Nanobody variants against an archaeal glutaredoxin

The target was a glutaredoxin from Archaea: MPEFIMVKITIYSKSDCHLCAIAKETLLKIRREFQFELAEIDIGKNSAAFDKYKYLIPVIELDGEIVFTYRINEDEFKKILKLRSQPQYKQV

The starting binder was a nanobody, numbered here sequentially along its chain: QLQLVESGGGLVQAGGSMRLSCAASRNIANYNVGWHRQAPGKQRELVAKIYRTFLEYADSVKGRFTISRDNTKNTVYLQMNSLKVEDTAVYYCAAIDFRTADVYWGQGTQVTVSS

Folding the sequences together gives this model.
């Protein structure tokens, strides 16, 4: 039997970040059409994330893979979500 | 780890052209790659990037700059045309392993555009 795995999207952002606000709005819009978990990490409150991403935000991760930095391409994101939201089969 | 080395910077007159190169120490096919810059007293900003096959440019450089890569040479290029004094900055190469989220930066190359 196929087992469905919910895709998790994490946005790394900072307050006072215009592109981050646009990316969050885009994620919420797409979430009306595609089901995924959404988490936000404020890099200003996480020194490891700050050191890693301070010049790249917004950073969009899908299950730990970076799929976008700077801006989200909506058409490409929807293609990625269709592929990653498909059922995955367990090895027996 | 992955090492990135920028080259090709220097002094150029406004209206001129320059090409930056970023040599990677190994294959970069699995990386999102790009160029950022930092002018004196300003924050580092994106200039151009390659996400898989998708290209993105900062509004201030559209039509003047072109990013490309040659995977057989593990090199990323930034062709800069119609240079302006405001393009003066240290230019940094960046590579992001989109599978592991590891981020790598070069040490930077200075570009100075004189009027």
């Amino acid at each position: 039997m196929p087992e469905f795995i919910m895709v998790k999207i994490t946005i790394y952002s900072k307050s006072d970040c215009h592109l981050c606000a646009i990316a969050k709005e885009t994620l919420l819009k797409i979430r009306r059409e595609f089901q995924f978990e959404l988490a936000e990490i404020d890099i200003g409150k996480n020194s490891a994330a700050f050191d890693k991403y301070k010049y790249l935000i917004p950073v969009i991760e899908l299950d730990g893979e970076i799929v976008f930095t700077y801006r989200i391409n909506e058409d490409e994101f929807k293609k990625i979500l269709k592929l990653r939201s498909q059922p995955q089969y367990k090895q027996v | 780890q992955l090492q990135l080395v920028e080259s090709g910077g220097g002094l150029v007159q406004a209206g001129g052209s320059m090409r930056l190169s970023c040599a990677a120490s190994r294959n970069i096919a699995n990386y999102n790659v790009g160029w950022h810059r930092q002018a004196p007293g300003k924050q580092r900003e994106l200039v151009a990037k390659i996400y898989r096959t998708f290209l993105e440019y900062a509004d201030s450089v559209k039509g003047r700059f072109t990013i490309s890569r040659d995977n057989t040479k593990n090199t990323v290029y930034l062709q800069m045309n119609s240079l302006k004094v405001e393009d003066t900055a240290v230019y940094y190469c960046a590579a992001i392993d989109f599978r592991t989220a590891d981020v790598y930066w070069g040490q930077g190359t200075q570009v100075t555009v004189s009027s």

Every structure and every judgment about binding below came from computation, and none was measured.

The first mutant carried V103E, in the binder's CDR3, where the valine rested against target K52, Y53 and L56. When the edit was introduced, predicted binding declined sharply. The mutant could not be placed reliably on the target, probably because a charged carboxylate was a poor substitute for a small hydrocarbon in this largely nonpolar patch. The starting design remained the incumbent, the best so far.

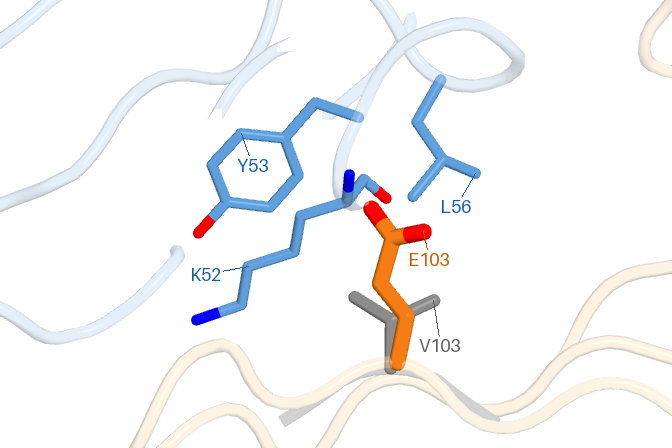
V103E laid onto the earlier design's pose near target K52, Y53 and L56, with the old side chain gray, the new one orange and target residues blue. Only one of the repeated predictions is pictured each time, with dashes for its possible hydrogen bonds; a bond that most other predictions lack is treated as absent in the text.

E56G removed a CDR2 side chain that grazed target Y70 and R71. Adding this edit was expected to weaken binding. No dependable model of the complex emerged. The acid may have complemented the positive charge of R71, or glycine may have loosened the loop. The incumbent stood.

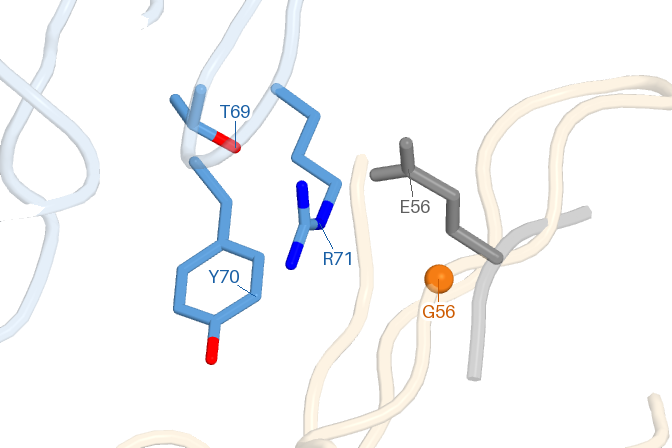
E56G beside target T69, Y70 and R71.

A29S added a hydroxyl to a CDR1 residue that had no consistent contact with the target. Predicted affinity stayed about the same. The serine also remained off the interface, which probably explained the tolerance. Elsewhere, binder F98 gained packing against target I66, while binder R52 lost its salt bridge to target E65. The edit was not kept.

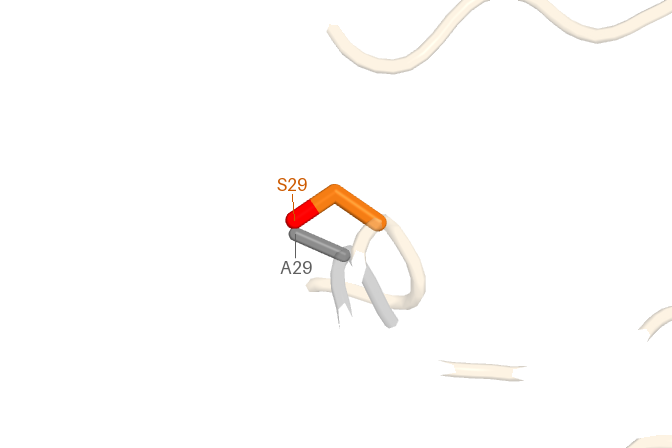
A29S, with no target residue near enough to draw.

F98R replaced a CDR3 phenylalanine that lay against target E65 and shared a backbone hydrogen bond with target I66. Applied to the incumbent, it favored binding in the prediction. The arginine preserved that bond, packed against target I66 and V67, and made further hydrogen bonds to their backbones. A long hydrogen-bond donor apparently suited this exposed strand better than an aromatic ring, even though binder Y51 lost its contacts with target V67 and F68. This mutant became the incumbent.

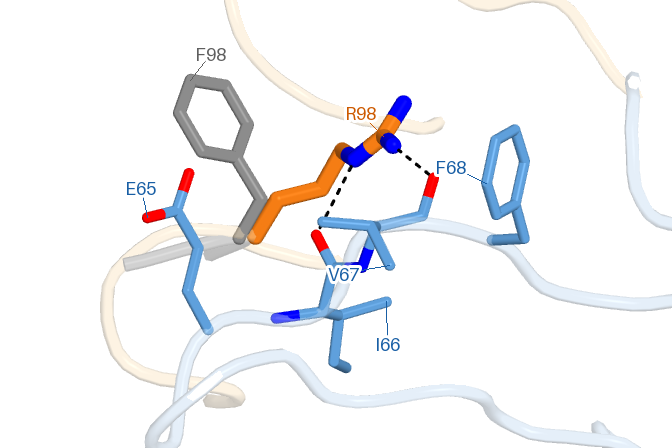
F98R beside target E65, I66, V67 and F68.

In CDR2, K49H replaced a lysine that hydrogen-bonded to the backbone of target T69. This edit worsened modelled binding. Histidine lay against T69 without forming the bond, perhaps for lack of reach. Binder Y51 regained target F68, but binder E56 lost its packing against target Y70, and binder R98 lost part of its hold on target I66. The lysine was retained.

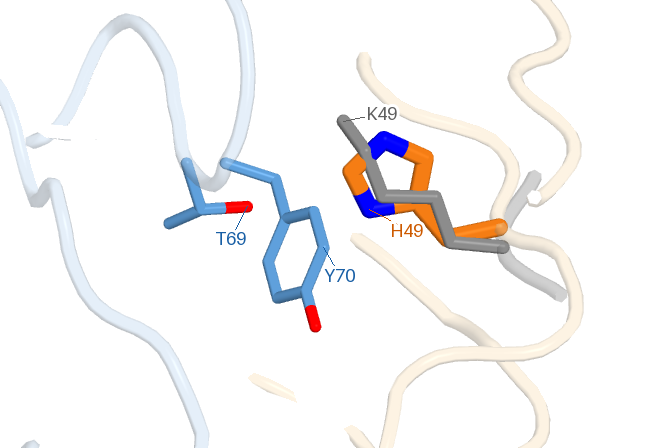
K49H beside target T69 and Y70.

E56V/R98F changed both the CDR2 glutamate, then resting against target Y70 and R71, and the CDR3 arginine bonded to target I66 and V67. When the pair entered the incumbent, predicted binding fell steeply, and no trustworthy pose was found. Undoing the arginine and removing the acid plausibly both hurt, but their shares could not be separated. Neither edit went forward.

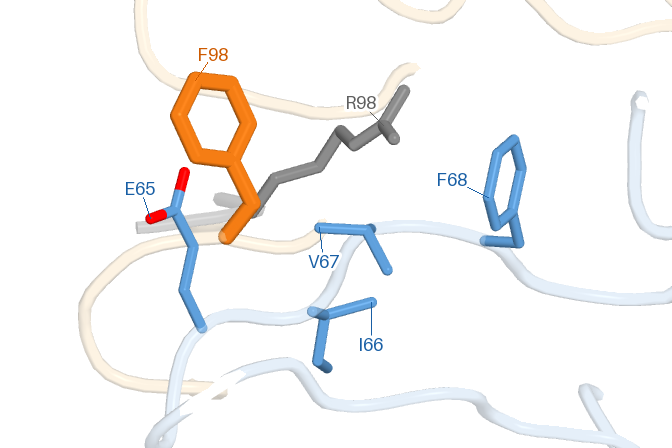
R98F beside target E65, I66, V67 and F68.

F54N exchanged a CDR2 ring that brushed target N73 for a small amide. Adding it was expected to make little difference to binding. The asparagine only skimmed target E76, suggesting a peripheral position that did not need a large hydrophobic group. The incumbent was unchanged.

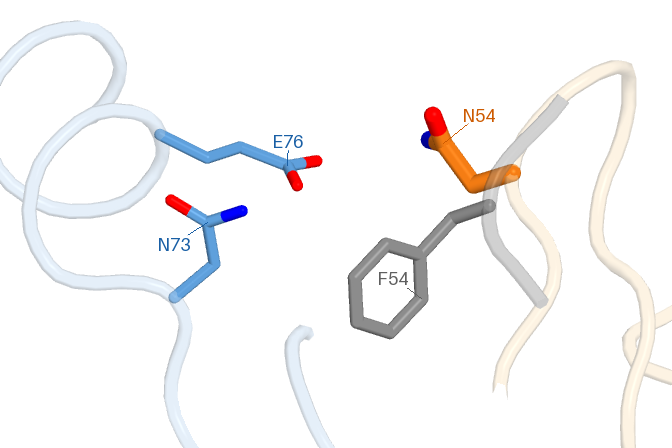
F54N beside target N73 and E76.

Y57E/R99P altered a CDR2 tyrosine with no persistent target contact and a CDR3 arginine that lightly touched target G64 and E65. Predicted affinity went up. Binder E57 now grazed target Y70, while P99 kept the arginine's faint contacts, so the contacts offered little explanation. Proline may have stiffened the loop beside R98, or the more negative binder may have suited nearby target R71, but neither edit was tested alone. Both passed into the new incumbent.

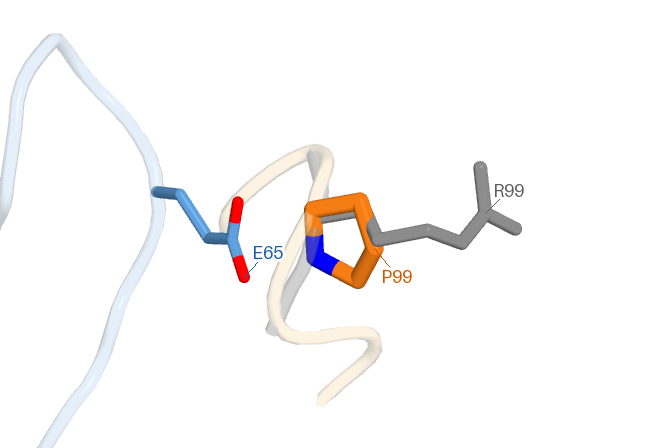
R99P beside target E65.

N32Q lengthened a CDR1 amide that only just reached target T69. Applied to the incumbent, the edit strengthened computed binding. Glutamine formed a hydrogen bond to T69, probably because its extra methylene brought the amide within range. A salt bridge between binder E56 and target R71 disappeared, but the mutant still became the incumbent.

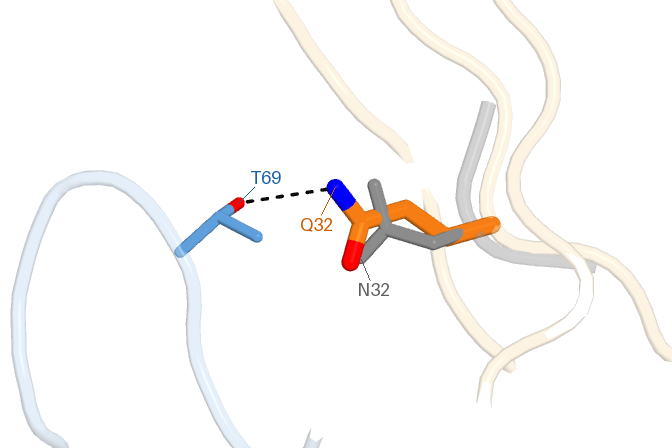
N32Q beside target T69.

Next came Q32E, which turned the amide bonded to target T69 into an acid. It left predicted binding essentially alone. Glutamate kept the hydrogen bond and packed against T69, and binder K49 gained a hydrogen bond to the same threonine. Reach and the ability to accept a hydrogen bond seemed to matter more than charge here. Glutamine stayed.

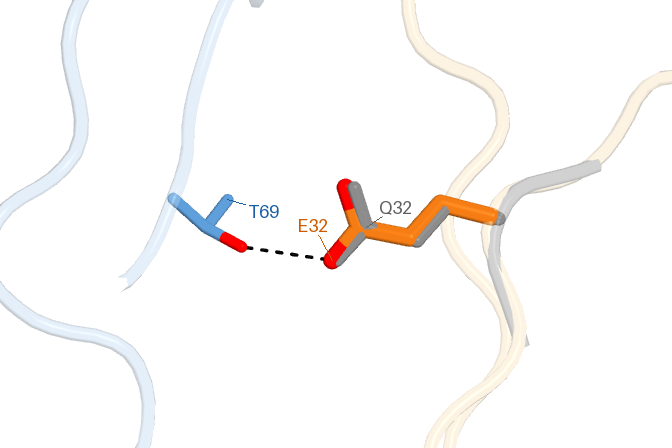
Q32E beside target T69.

E56I/V103W replaced the CDR2 acid at the fringe of target Y70 and R71, along with the CDR3 valine seated against target K52 and L56. When these edits were introduced, predicted binding dropped greatly. The complex could not be modelled with confidence. Tryptophan may have been too bulky for the valine's niche, although the missing acid could also have contributed. The pair was discarded.

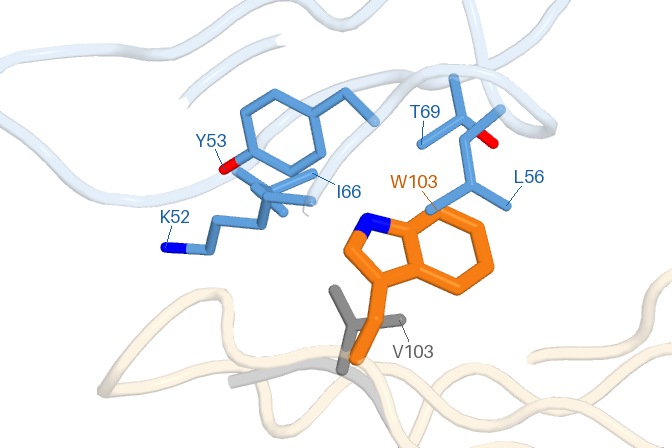
V103W laid onto the earlier design's pose, with target K52, Y53, L56, I66 and T69.

Y31F/T53S trimmed a hydroxyl from CDR1 and a methyl group from CDR2, at residues with no lasting target contact. Adding the pair was expected to leave binding much as it was. Neither replacement engaged the target, so these conservative edits presumably had little to disturb. The incumbent stood.

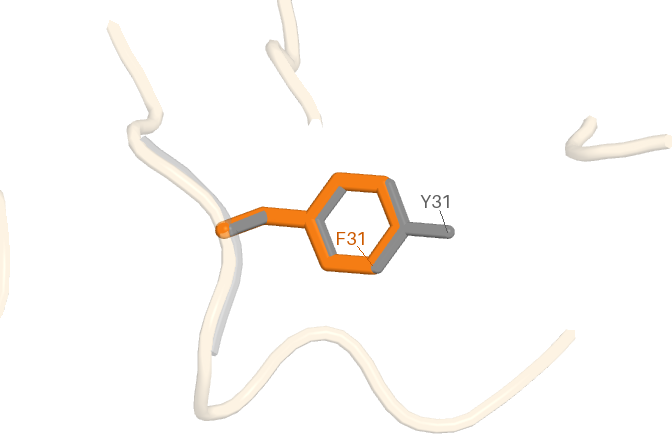
Y31F, with no target residue near enough to draw.

I96M replaced a branched CDR3 side chain that nestled against target L56. Predicted affinity went down. Methionine touched target I66 and T69 as well as L56, so lost contacts did not account for the decline. The more rigid isoleucine may have fitted better or cost less to hold in place, and it was retained.

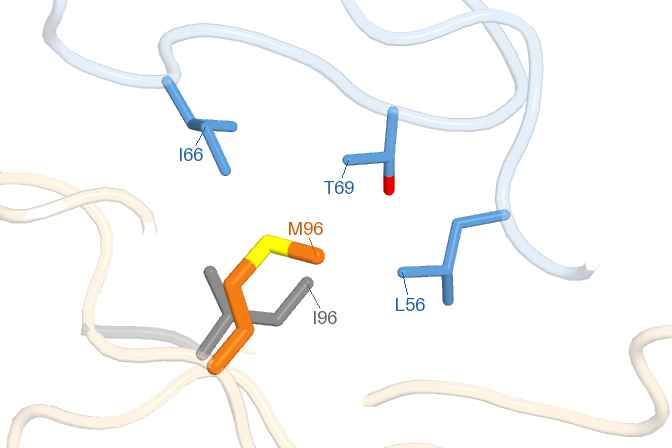
I96M beside target L56, I66 and T69.

E56D shortened the CDR2 acid that lightly contacted target Y70 and R71. Applied to the incumbent, it was roughly neutral for modelled binding. Aspartate packed against Y70 and formed a salt bridge with R71, but binder K49 lost its hydrogen bond to the backbone of target T69. The gains and the loss may have cancelled, and the edit was not adopted.

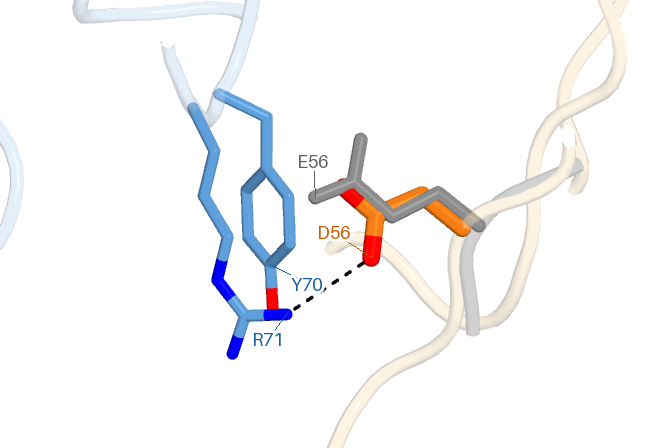
E56D beside target Y70 and R71.

F54H put a more polar ring in place of the CDR2 phenylalanine, which by then leaned on target E76. This edit hardly moved predicted binding. Histidine made no consistent target contact, again suggesting that the position contributed little. Phenylalanine stayed.

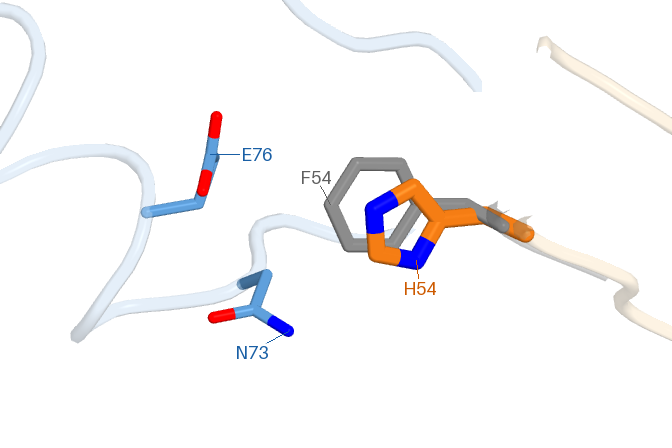
F54H beside target N73 and E76.

E56D/A58I combined the shorter acid with a larger neighbor in CDR2. The old glutamate had grazed target Y70 and R71, and the alanine had grazed Y70. When both edits were introduced, predicted binding held about steady. Both new side chains packed against Y70, and D56 also lay against R71 and formed a salt bridge with it. However, binder K49 lost its bond to the target T69 backbone, and binder D59 lost its own salt bridge to R71. The mutant appeared to trade old interactions for new ones, and the incumbent remained.

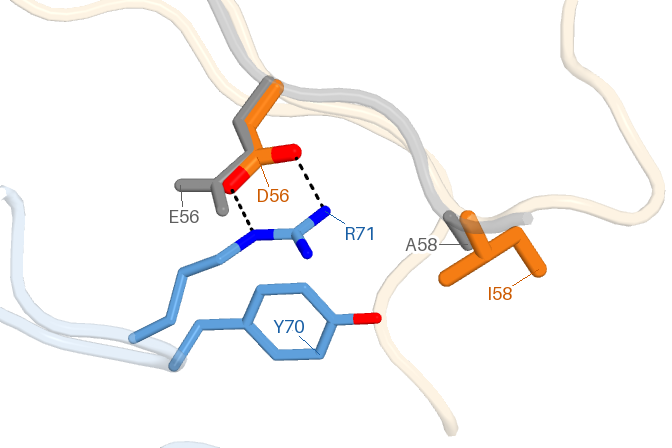
E56D/A58I beside target Y70 and R71.

The best design overall carried N32Q/Y57E/F98R/R99P and ranked far above the start in predicted binding: QLQLVESGGGLVQAGGSMRLSCAASRNIANYQVGWHRQAPGKQRELVAKIYRTFLEEADSVKGRFTISRDNTKNTVYLQMNSLKVEDTAVYYCAAIDRPTADVYWGQGTQVTVSS

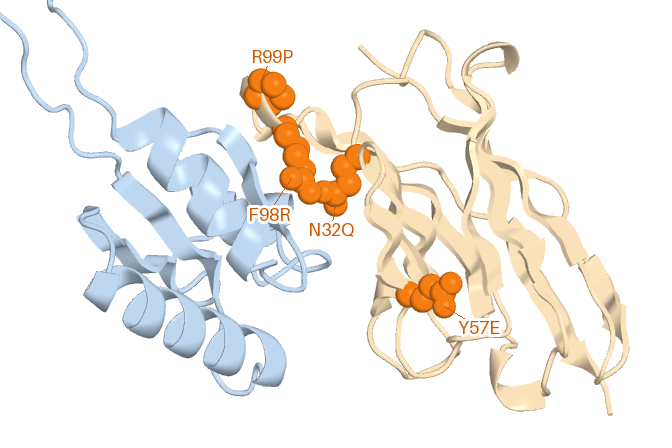
The whole final complex, with the target pale blue, the binder pale orange and side chains that differ from the start as orange spheres.

In this confidently modelled complex, much of the interface was nonpolar. Binder I96, V103 and W105 gathered around target L56, while framework residues R44 and W105 lay against target Y55 and binder H36 hydrogen-bonded to its backbone. Binder A101 packed against target I66 and used its backbone to bond to target K52. The predictions favored compact, branched hydrophobic side chains at binder positions 96 and 103.

Around that patch, they favored polar side chains long enough to reach their partners: arginine at 98 for the backbone of target I66 and V67, lysine at 49 for the backbone of target T69, and glutamine or glutamate at 32 for the same threonine. An acid of either length suited position 56, near where binder L46 met target Y70 and binder D59 paired with target R71. Binder E57 and P99 were supported only as a pair, and positions 29, 31, 53, 54 and 58 tolerated the edits tried. The predictions argued against an acid at 103, methionine at 96, histidine at 49 and glycine at 56. Less certainly, because the edits came in pairs, they also argued against a bulky ring at 103 or a hydrophobic residue at 56.